Designing a Minibinder for the Knl1 C-terminal RWD Domain

How can a small helical protein cover exposed aromatic rings while accommodating the acidic side chains beside them? This site on a Knl1 C-terminal RWD domain-containing protein poses that problem to a 63-residue minibinder. All structures and binding effects here are computed estimates, untested by experiment.

Target sequence: MLHLTWLVCLCRELSDLEAQNEQMLVQMNQLKEEEKSCQELVEKYDFTEWEITEWREQQAVFNFLYDSIELTVVFGPPIDGDVFGEDPSRKIVSLNFESLLDEEKAPPSSCLVQRLIFQFIESQGCWQEKCPTLYYLPQVLHDVSLVVSRCRILGEEIEFLERWGGKFNLLKTAISDTRVKLLFSASTVFAKFEVTLSLSANYPSASLPFTVQNQIGNIGEEEVSAVLSSVPVGYHYLRRIVSLIHQNLLQDPR

Starting binder: MSELEKLKEELRRKAREFVRDFKSKISPQDALYILIFLLPQMKSLRAVKRAMKILDEIIEESR

The predicted pose of the binder on its target:
Amino acid sequence: MLHLTWLVCLCRELSDLEAQNEQMLVQMNQLKEEEKSCQELVEKYDFTEWEITEWREQQAVFNFLYDSIELTVVFGPPIDGDVFGEDPSRKIVSLNFESLLDEEKAPPSSCLVQRLIFQFIESQGCWQEKCPTLYYLPQVLHDVSLVVSRCRILGEEIEFLERWGGKFNLLKTAISDTRVKLLFSASTVFAKFEVTLSLSANYPSASLPFTVQNQIGNIGEEEVSAVLSSVPVGYHYLRRIVSLIHQNLLQDPR
Amino acid sequence: MSELEKLKEELRRKAREFVRDFKSKISPQDALYILIFLLPQMKSLRAVKRAMKILDEIIEESR
């Protein structure tokens, strides 16, 4: 005997609306006319943290970050039984993350983003222990997506500084391993110095360890530390650091 | 909310049609898993479109 309650509850969104579902069909038709006008906005926000690319009997494959990271999830034997009322308990045999980035062609900022993400992935230890069954897979996808999103935004911030850094007296932005080197040069205040910031997958949630190499003038770690201590962590943290160094240390005192 | 919700509703409709033949087929479990546990996290049209392709493949393999 089927349990009528779960069928009716499932249909509360799906099947009860079958009888009253004409309203939703009308809404869908009205929204079709907006499809063309919304394409530009969709393209700006069409980046997703993960996407399914394969689902077979033995495995599923997910991609992250413009298909540059691949997660392969290998399933154990199918479980026969009543699906109704049970949490998904099919075993996961393994989870394997693989970088698909072509490091010879990729910009340095993309390589940095990849390194930070894989440092996080490796720091978590055995993923199968965190995800022994399908019940846990959505959480794994979510946790990895948060890190990917933060690191992607960091990459975009570095690209912004590479392209527009001249407005902030930023002569050069260079990447070494997981560090960003920012060379500031302002002849109007007789200053040239390099700030090296250490990045992690926790960006932008924690302050950044840094060092300063002074080349011209008197700006050193004390001066930079005073500025950085006033910059709250969070959205566009790196860009805000550069902006405040420019504003507080590189402006003509007149 | 318009285009993404439209695609989510189309995916739900396909899943309902597939589940109607739920009896005796293993692939309905996979479709239900995707719909219940994965779809809520999908935040882009591209992710939903890829999921629709996967659901279509599951349905085709079930025939």

Each round alters the current lead, initially the starting binder, and is judged against it. Substituted residues are always the binder's.

Problem: What happens with tyrosine in place of Glu3 and valine in place of Ile58?

Solution: Predicted binding is much weaker, with no reliable pose. Glu3, in helix 1, has no lasting target contact, but Ile58, in helix 3, rests against target Trp55. The shorter valine may cover that ring less well.

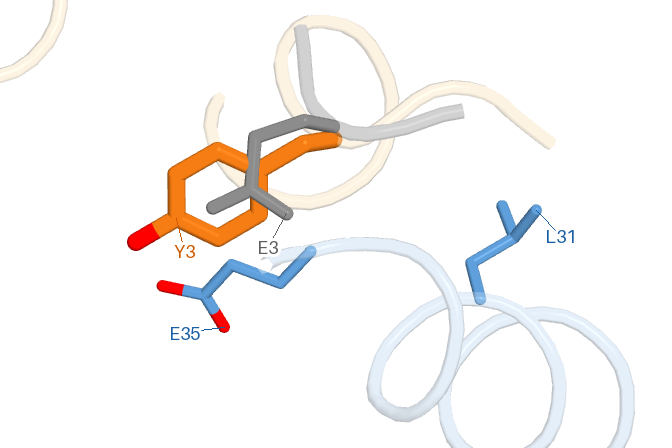
Tyrosine in place of Glu3, overlaid near target Leu31 and Glu35, with the old side chain gray, the new one orange and target residues blue. These views use one predicted model apiece and draw its polar contacts as dashes; the text counts only contacts that most of the models share.

Problem: How about asparagine in place of Arg16, methionine in place of Leu32 and tyrosine in place of Arg46?

Solution: The variant badly underperforms in silico and cannot be placed with confidence. Of the three, only Arg46, in helix 3, steadily engages the target, through salt bridges to Glu51 and Asp67. Neutral tyrosine cannot form these.

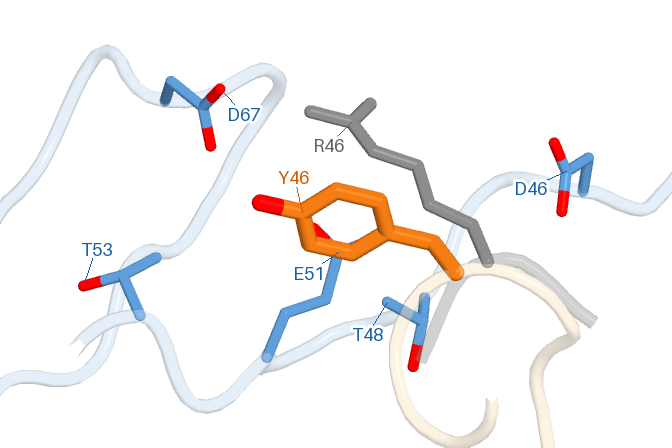
Tyrosine in place of Arg46, overlaid near target Glu51 and Asp67.

Problem: What follows from glutamine in place of Leu38 and serine in place of Ala47?

Solution: The modelled interface deteriorates sharply, leaving the pose uncertain. Leu38, in helix 2, nestles against target Trp50, Phe62 and Pro138, while Ala47 meets target Thr48. Burying a polar amide in that oily patch is probably costly.

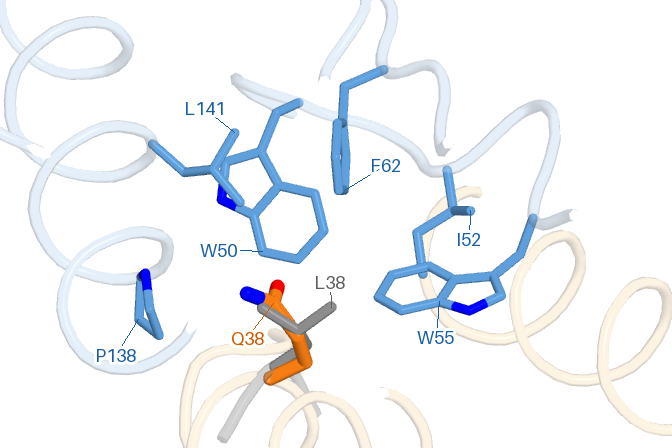
Glutamine in place of Leu38, overlaid near target Trp50, Phe62 and Pro138.

Problem: What about leucine in place of Tyr33 and histidine in place of both Lys43 and Leu45?

Solution: These are predicted to diminish binding greatly, and no dependable pose emerges. Tyr33, in helix 2, lies against target Trp55, Pro88 and Leu134 and hydrogen-bonds to the latter's backbone; the other two contribute little contact. Leucine may lack the ring's reach.

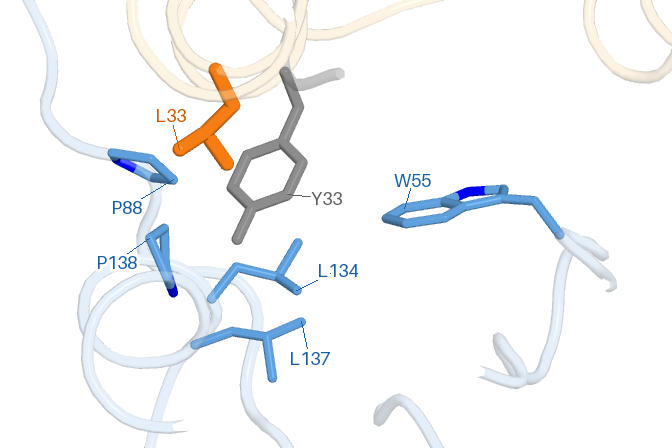
Leucine in place of Tyr33, overlaid near target Trp55, Pro88 and Leu134.

Problem: How does the binder fare with lysine in place of Arg46 and alanine in place of Ile58?

Solution: Predicted binding is far weaker and the placement unresolved. Lysine keeps the charge but may not span target Glu51 and Asp67 as arginine's broad tip does. Alanine also removes most of the side chain covering target Trp55.

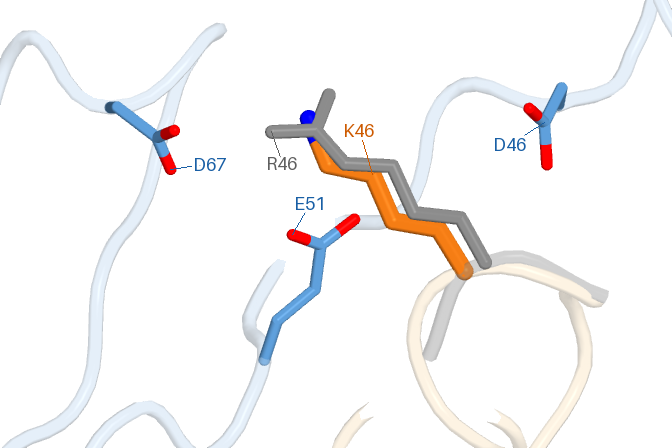
Lysine in place of Arg46, overlaid near target Glu51 and Asp67.

Problem: And with tyrosine in place of both Gln29 and Arg50, plus lysine in place of Arg46?

Solution: This combination heavily underperforms in silico, with no trustworthy pose. Gln29 contacts target Val83, and both arginines pair with target Glu51 and Asp67. Disturbing that charge cluster is a plausible cause.

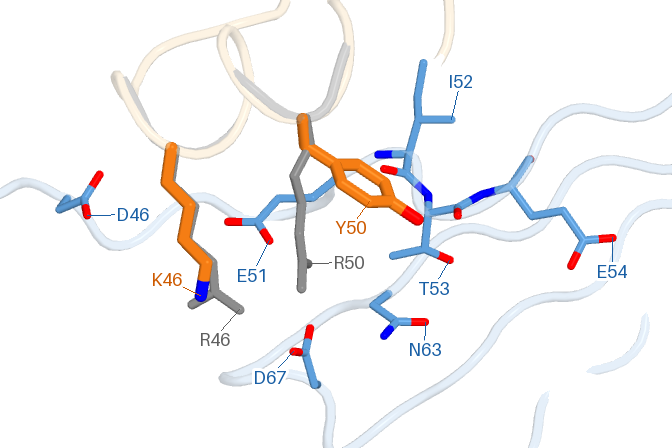
Tyrosine in place of Arg50 and lysine in place of Arg46, overlaid near target Glu51 and Asp67.

Problem: What comes of tyrosine in place of Phe22, arginine in place of Gln41 and serine in place of Arg50?

Solution: Predicted binding is weaker and the pose doubtful, so the starting binder remains the current lead. Phe22 has no steady target partner. Gln41, in helix 2, hydrogen-bonds to target Trp50 and the Pro138 backbone, an arrangement arginine may not reproduce. Serine also forfeits Arg50's salt bridges.

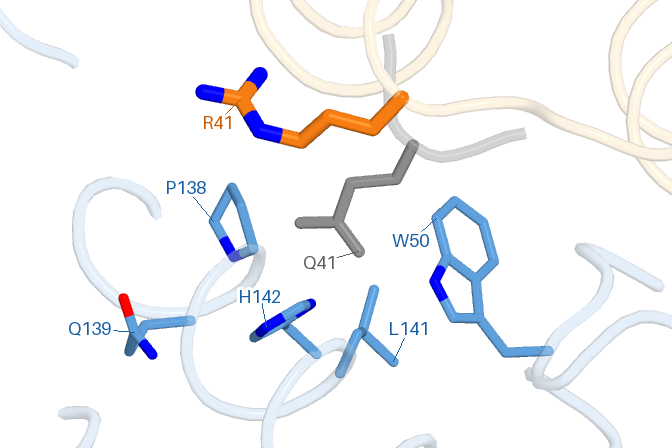
Arginine in place of Gln41, overlaid near target Trp50 and Pro138.

Problem: What is the effect of glycine in place of Ile26 and lysine in place of Ile36?

Solution: The modelled interface improves greatly, and this becomes the current lead. Neither helix 2 position holds a steady target contact before or after. The pose shifts and binder Leu38 leaves target Pro138, but the contacts do not explain the gain.

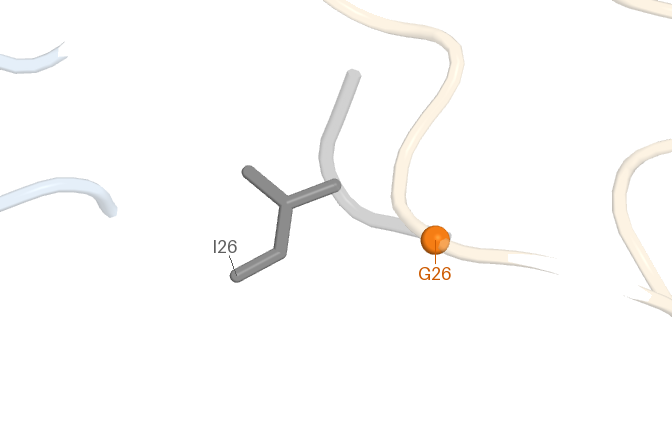
Glycine in place of Ile26, with the earlier binder overlaid on the variant's pose and no target residue close enough to draw.

Problem: What about glutamine in place of Lys43 and glutamate in place of Ser44?

Solution: They are predicted to diminish binding severely, with no convincing pose. In the current lead, loop residue Lys43 forms a salt bridge to target Asp46, and Ser44 grazes target Glu51. Losing a positive charge and adding a negative one probably suits this acidic edge poorly.

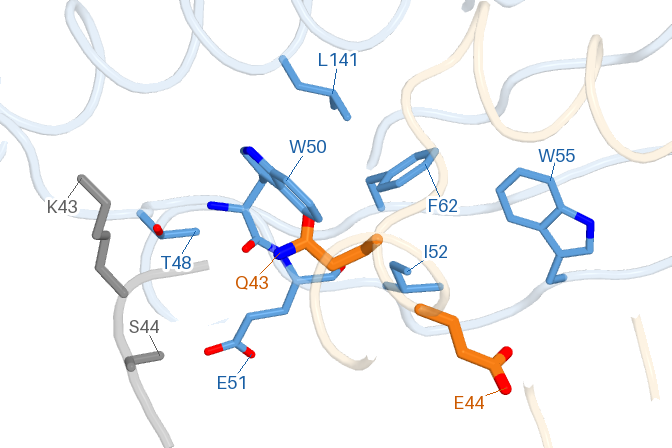
Glutamine in place of Lys43 and glutamate in place of Ser44, overlaid near target Thr48 and Glu51.

Problem: How do leucine in place of Lys36 and aspartate in place of Gln41 perform?

Solution: The modelled interface deteriorates greatly. Leucine only brushes target Glu86. The short, charged aspartate touches target Pro138 but loses glutamine's hydrogen bonds to target Thr48, Trp50 and Pro138. The pose shifts, drawing binder Asp30 and Tyr33 off target Trp55, and new contacts with target Phe84 apparently do not compensate.

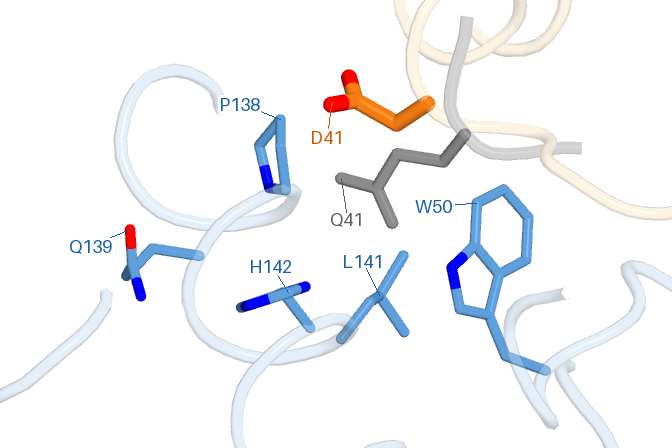
Aspartate in place of Gln41, near target Trp50 and Pro138.

Problem: What results from phenylalanine in place of Leu32, glutamine in place of Tyr33 and tyrosine in place of Leu38?

Solution: Predicted binding is much weaker, without a credible pose. Leu32 has no regular target contact, but glutamine removes the ring beside target Trp55. Tyrosine may also crowd Leu38's niche, now lined by target Trp50, Ile52 and Phe62.

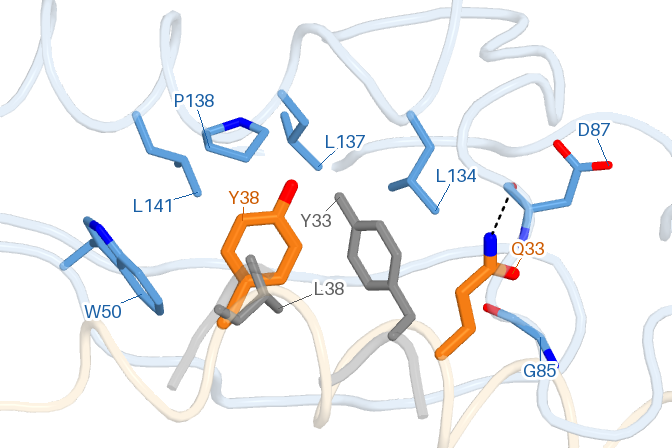
Tyrosine in place of Leu38 and glutamine in place of Tyr33, near target Trp50, Leu134 and Pro138.

Problem: What happens with tyrosine in place of Asp30 and isoleucine in place of Leu38?

Solution: The pair underperforms in silico. Tyrosine, in helix 2, contacts target Ile52 and Trp55 but loses aspartate's hydrogen bond to the latter. Isoleucine keeps target Trp50 and trades Ile52 and Phe62 for Pro138, suggesting that branching matters here as well as hydrophobicity.

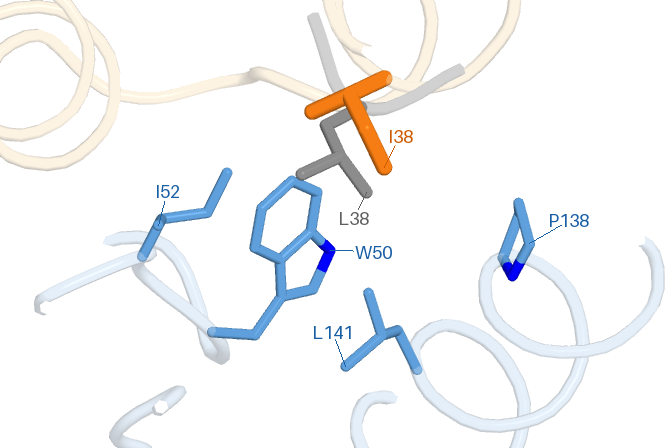
Isoleucine in place of Leu38 near target Trp50, Ile52 and Pro138, with the earlier binder overlaid on the variant's pose.

Problem: How about glycine in place of Lys23 and phenylalanine in place of Tyr33?

Solution: These are predicted to boost binding, and both carry forward. Loop position 23 has no steady target contact either way. Phenylalanine gives up the hydrogen bond to target Leu134, keeps the nonpolar contacts and adds target Leu137. The ring therefore seems to matter more than the hydroxyl.

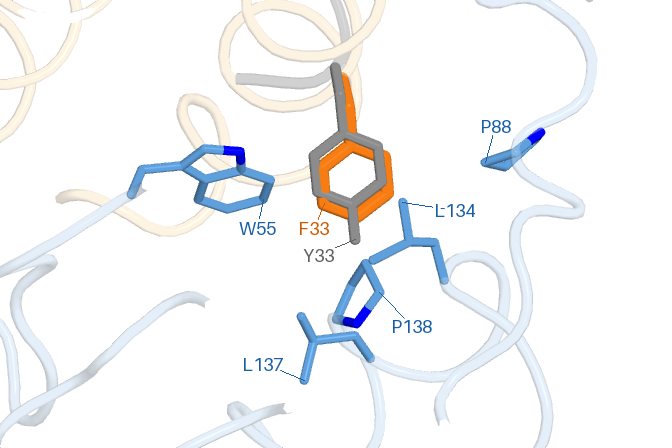
Phenylalanine in place of Tyr33, near target Trp55, Pro88, Leu134, Leu137 and Pro138.

Problem: What follows from asparagine in place of Lys43 and phenylalanine in place of Ser44?

Solution: The variant falls far behind the current lead in silico, its pose uncertain. Lys43 now only skims target Asp46 and Thr48, while Ser44 sits against target Phe47. Lost charge or added bulk could unsettle this loop.

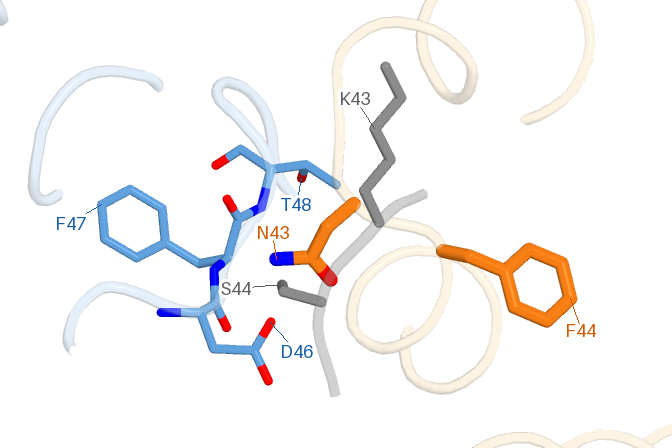
Asparagine in place of Lys43 and phenylalanine in place of Ser44, overlaid near target Asp46, Phe47 and Thr48.

Problem: What about serine in place of Gly26, alanine in place of Pro28 and histidine in place of Phe37?

Solution: Predicted binding is stronger, and all three helix 2 substitutions join the current lead. Serine and alanine lightly touch target Pro78 and Val83, respectively. Histidine keeps a ring against target Pro88, perhaps suiting that acidic loop better. Binder Gln29 gains contact with target Val83 and a hydrogen bond to the target's Ile79 backbone. No single substitution can be credited.

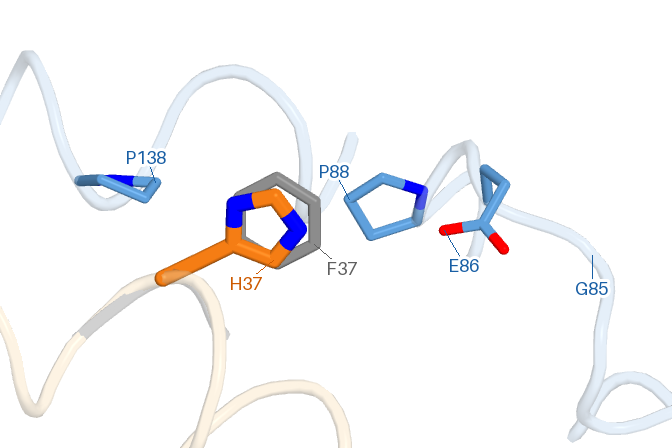
Histidine in place of Phe37, near target Glu86 and Pro88.

Problem: How do leucine in place of Lys25 and leucine in place of Phe33 fare?

Solution: The modelled interface deteriorates steeply. Loop position 25 loses its faint touch on target Val83, and binder Gln29 loses its hydrogen bond to target Ile79. Leu33 keeps target Trp55, Pro88 and Leu134 but misses Leu137 and Pro138, probably underfilling the pocket.

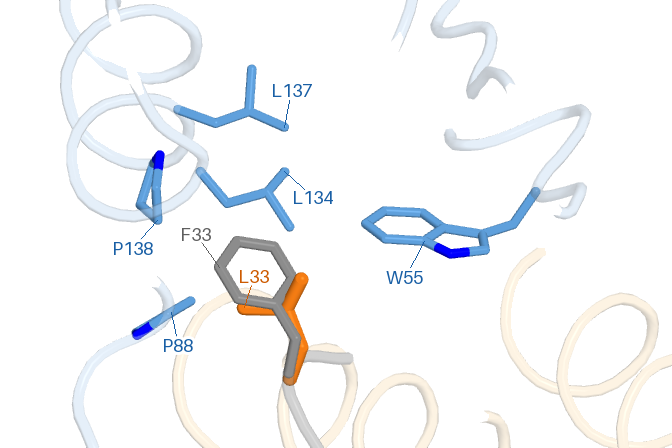
Leucine in place of Phe33, near target Trp55, Leu134, Leu137 and Pro138.

Problem: What comes of isoleucine in place of Phe33 and serine in place of Arg50?

Solution: They are predicted to diminish binding greatly. Isoleucine reaches only target Pro88 and Leu134, abandoning even Trp55. Serine hydrogen-bonds to target Glu51 but cannot replace the salt bridges. Either loss may contribute.

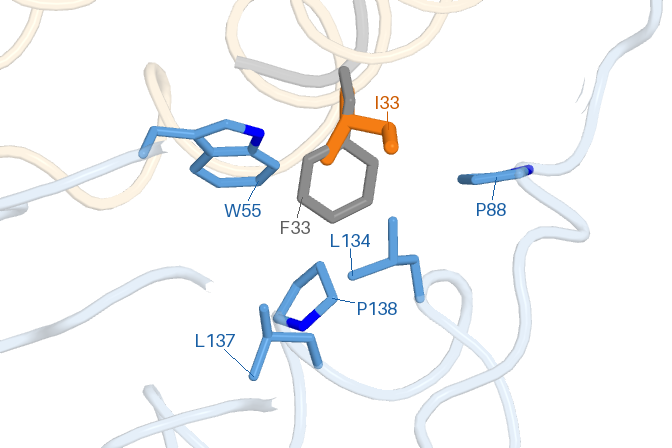
Isoleucine in place of Phe33, near target Trp55, Pro88 and Leu134.

The best design is the lead from round 15, which far outperforms the start in silico and has a confidently modelled interface. It carries Gly23, Ser26, Ala28, Phe33, Lys36 and His37, with Lys36 now forming a salt bridge to target Glu86.

Final binder: MSELEKLKEELRRKAREFVRDFGSKSSAQDALFILKHLLPQMKSLRAVKRAMKILDEIIEESR

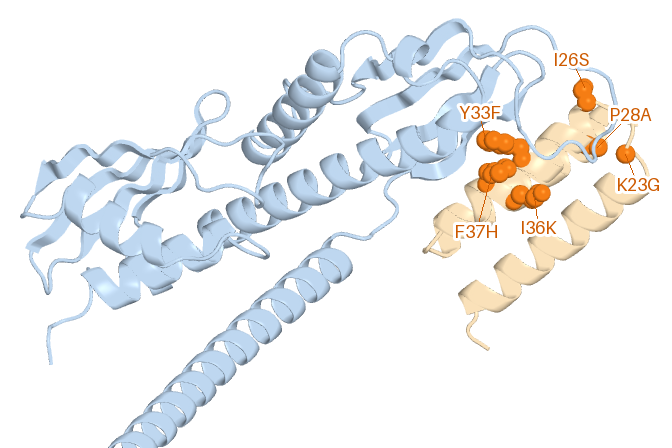
The final complex, with the target pale blue, the binder pale orange and side chains that differ from the start as orange spheres.

Since substitutions always come in groups, single-position preferences are inferences. The predictions favor a nonpolar core: phenylalanine at binder position 33 among target Trp55, Pro88, Leu134, Leu137 and Pro138; leucine at 38 against target Trp50, Ile52 and Phe62; and isoleucines at 34, 54 and 58 over target Trp55. Around it, they favor hydrogen bonds from binder Gln29, Asp30 and Gln41, histidine at 37 against target Pro88, and a small residue at 26. The target's acidic rim appears to want positive charge, from binder Lys36 and especially Arg46 and Arg50.

The predictions disfavor losing the ring at binder position 33, reshaping Leu38, shortening Ile58, replacing Gln41 or either interface arginine, and exchanging Lys43 while putting an acidic or bulky residue at 44.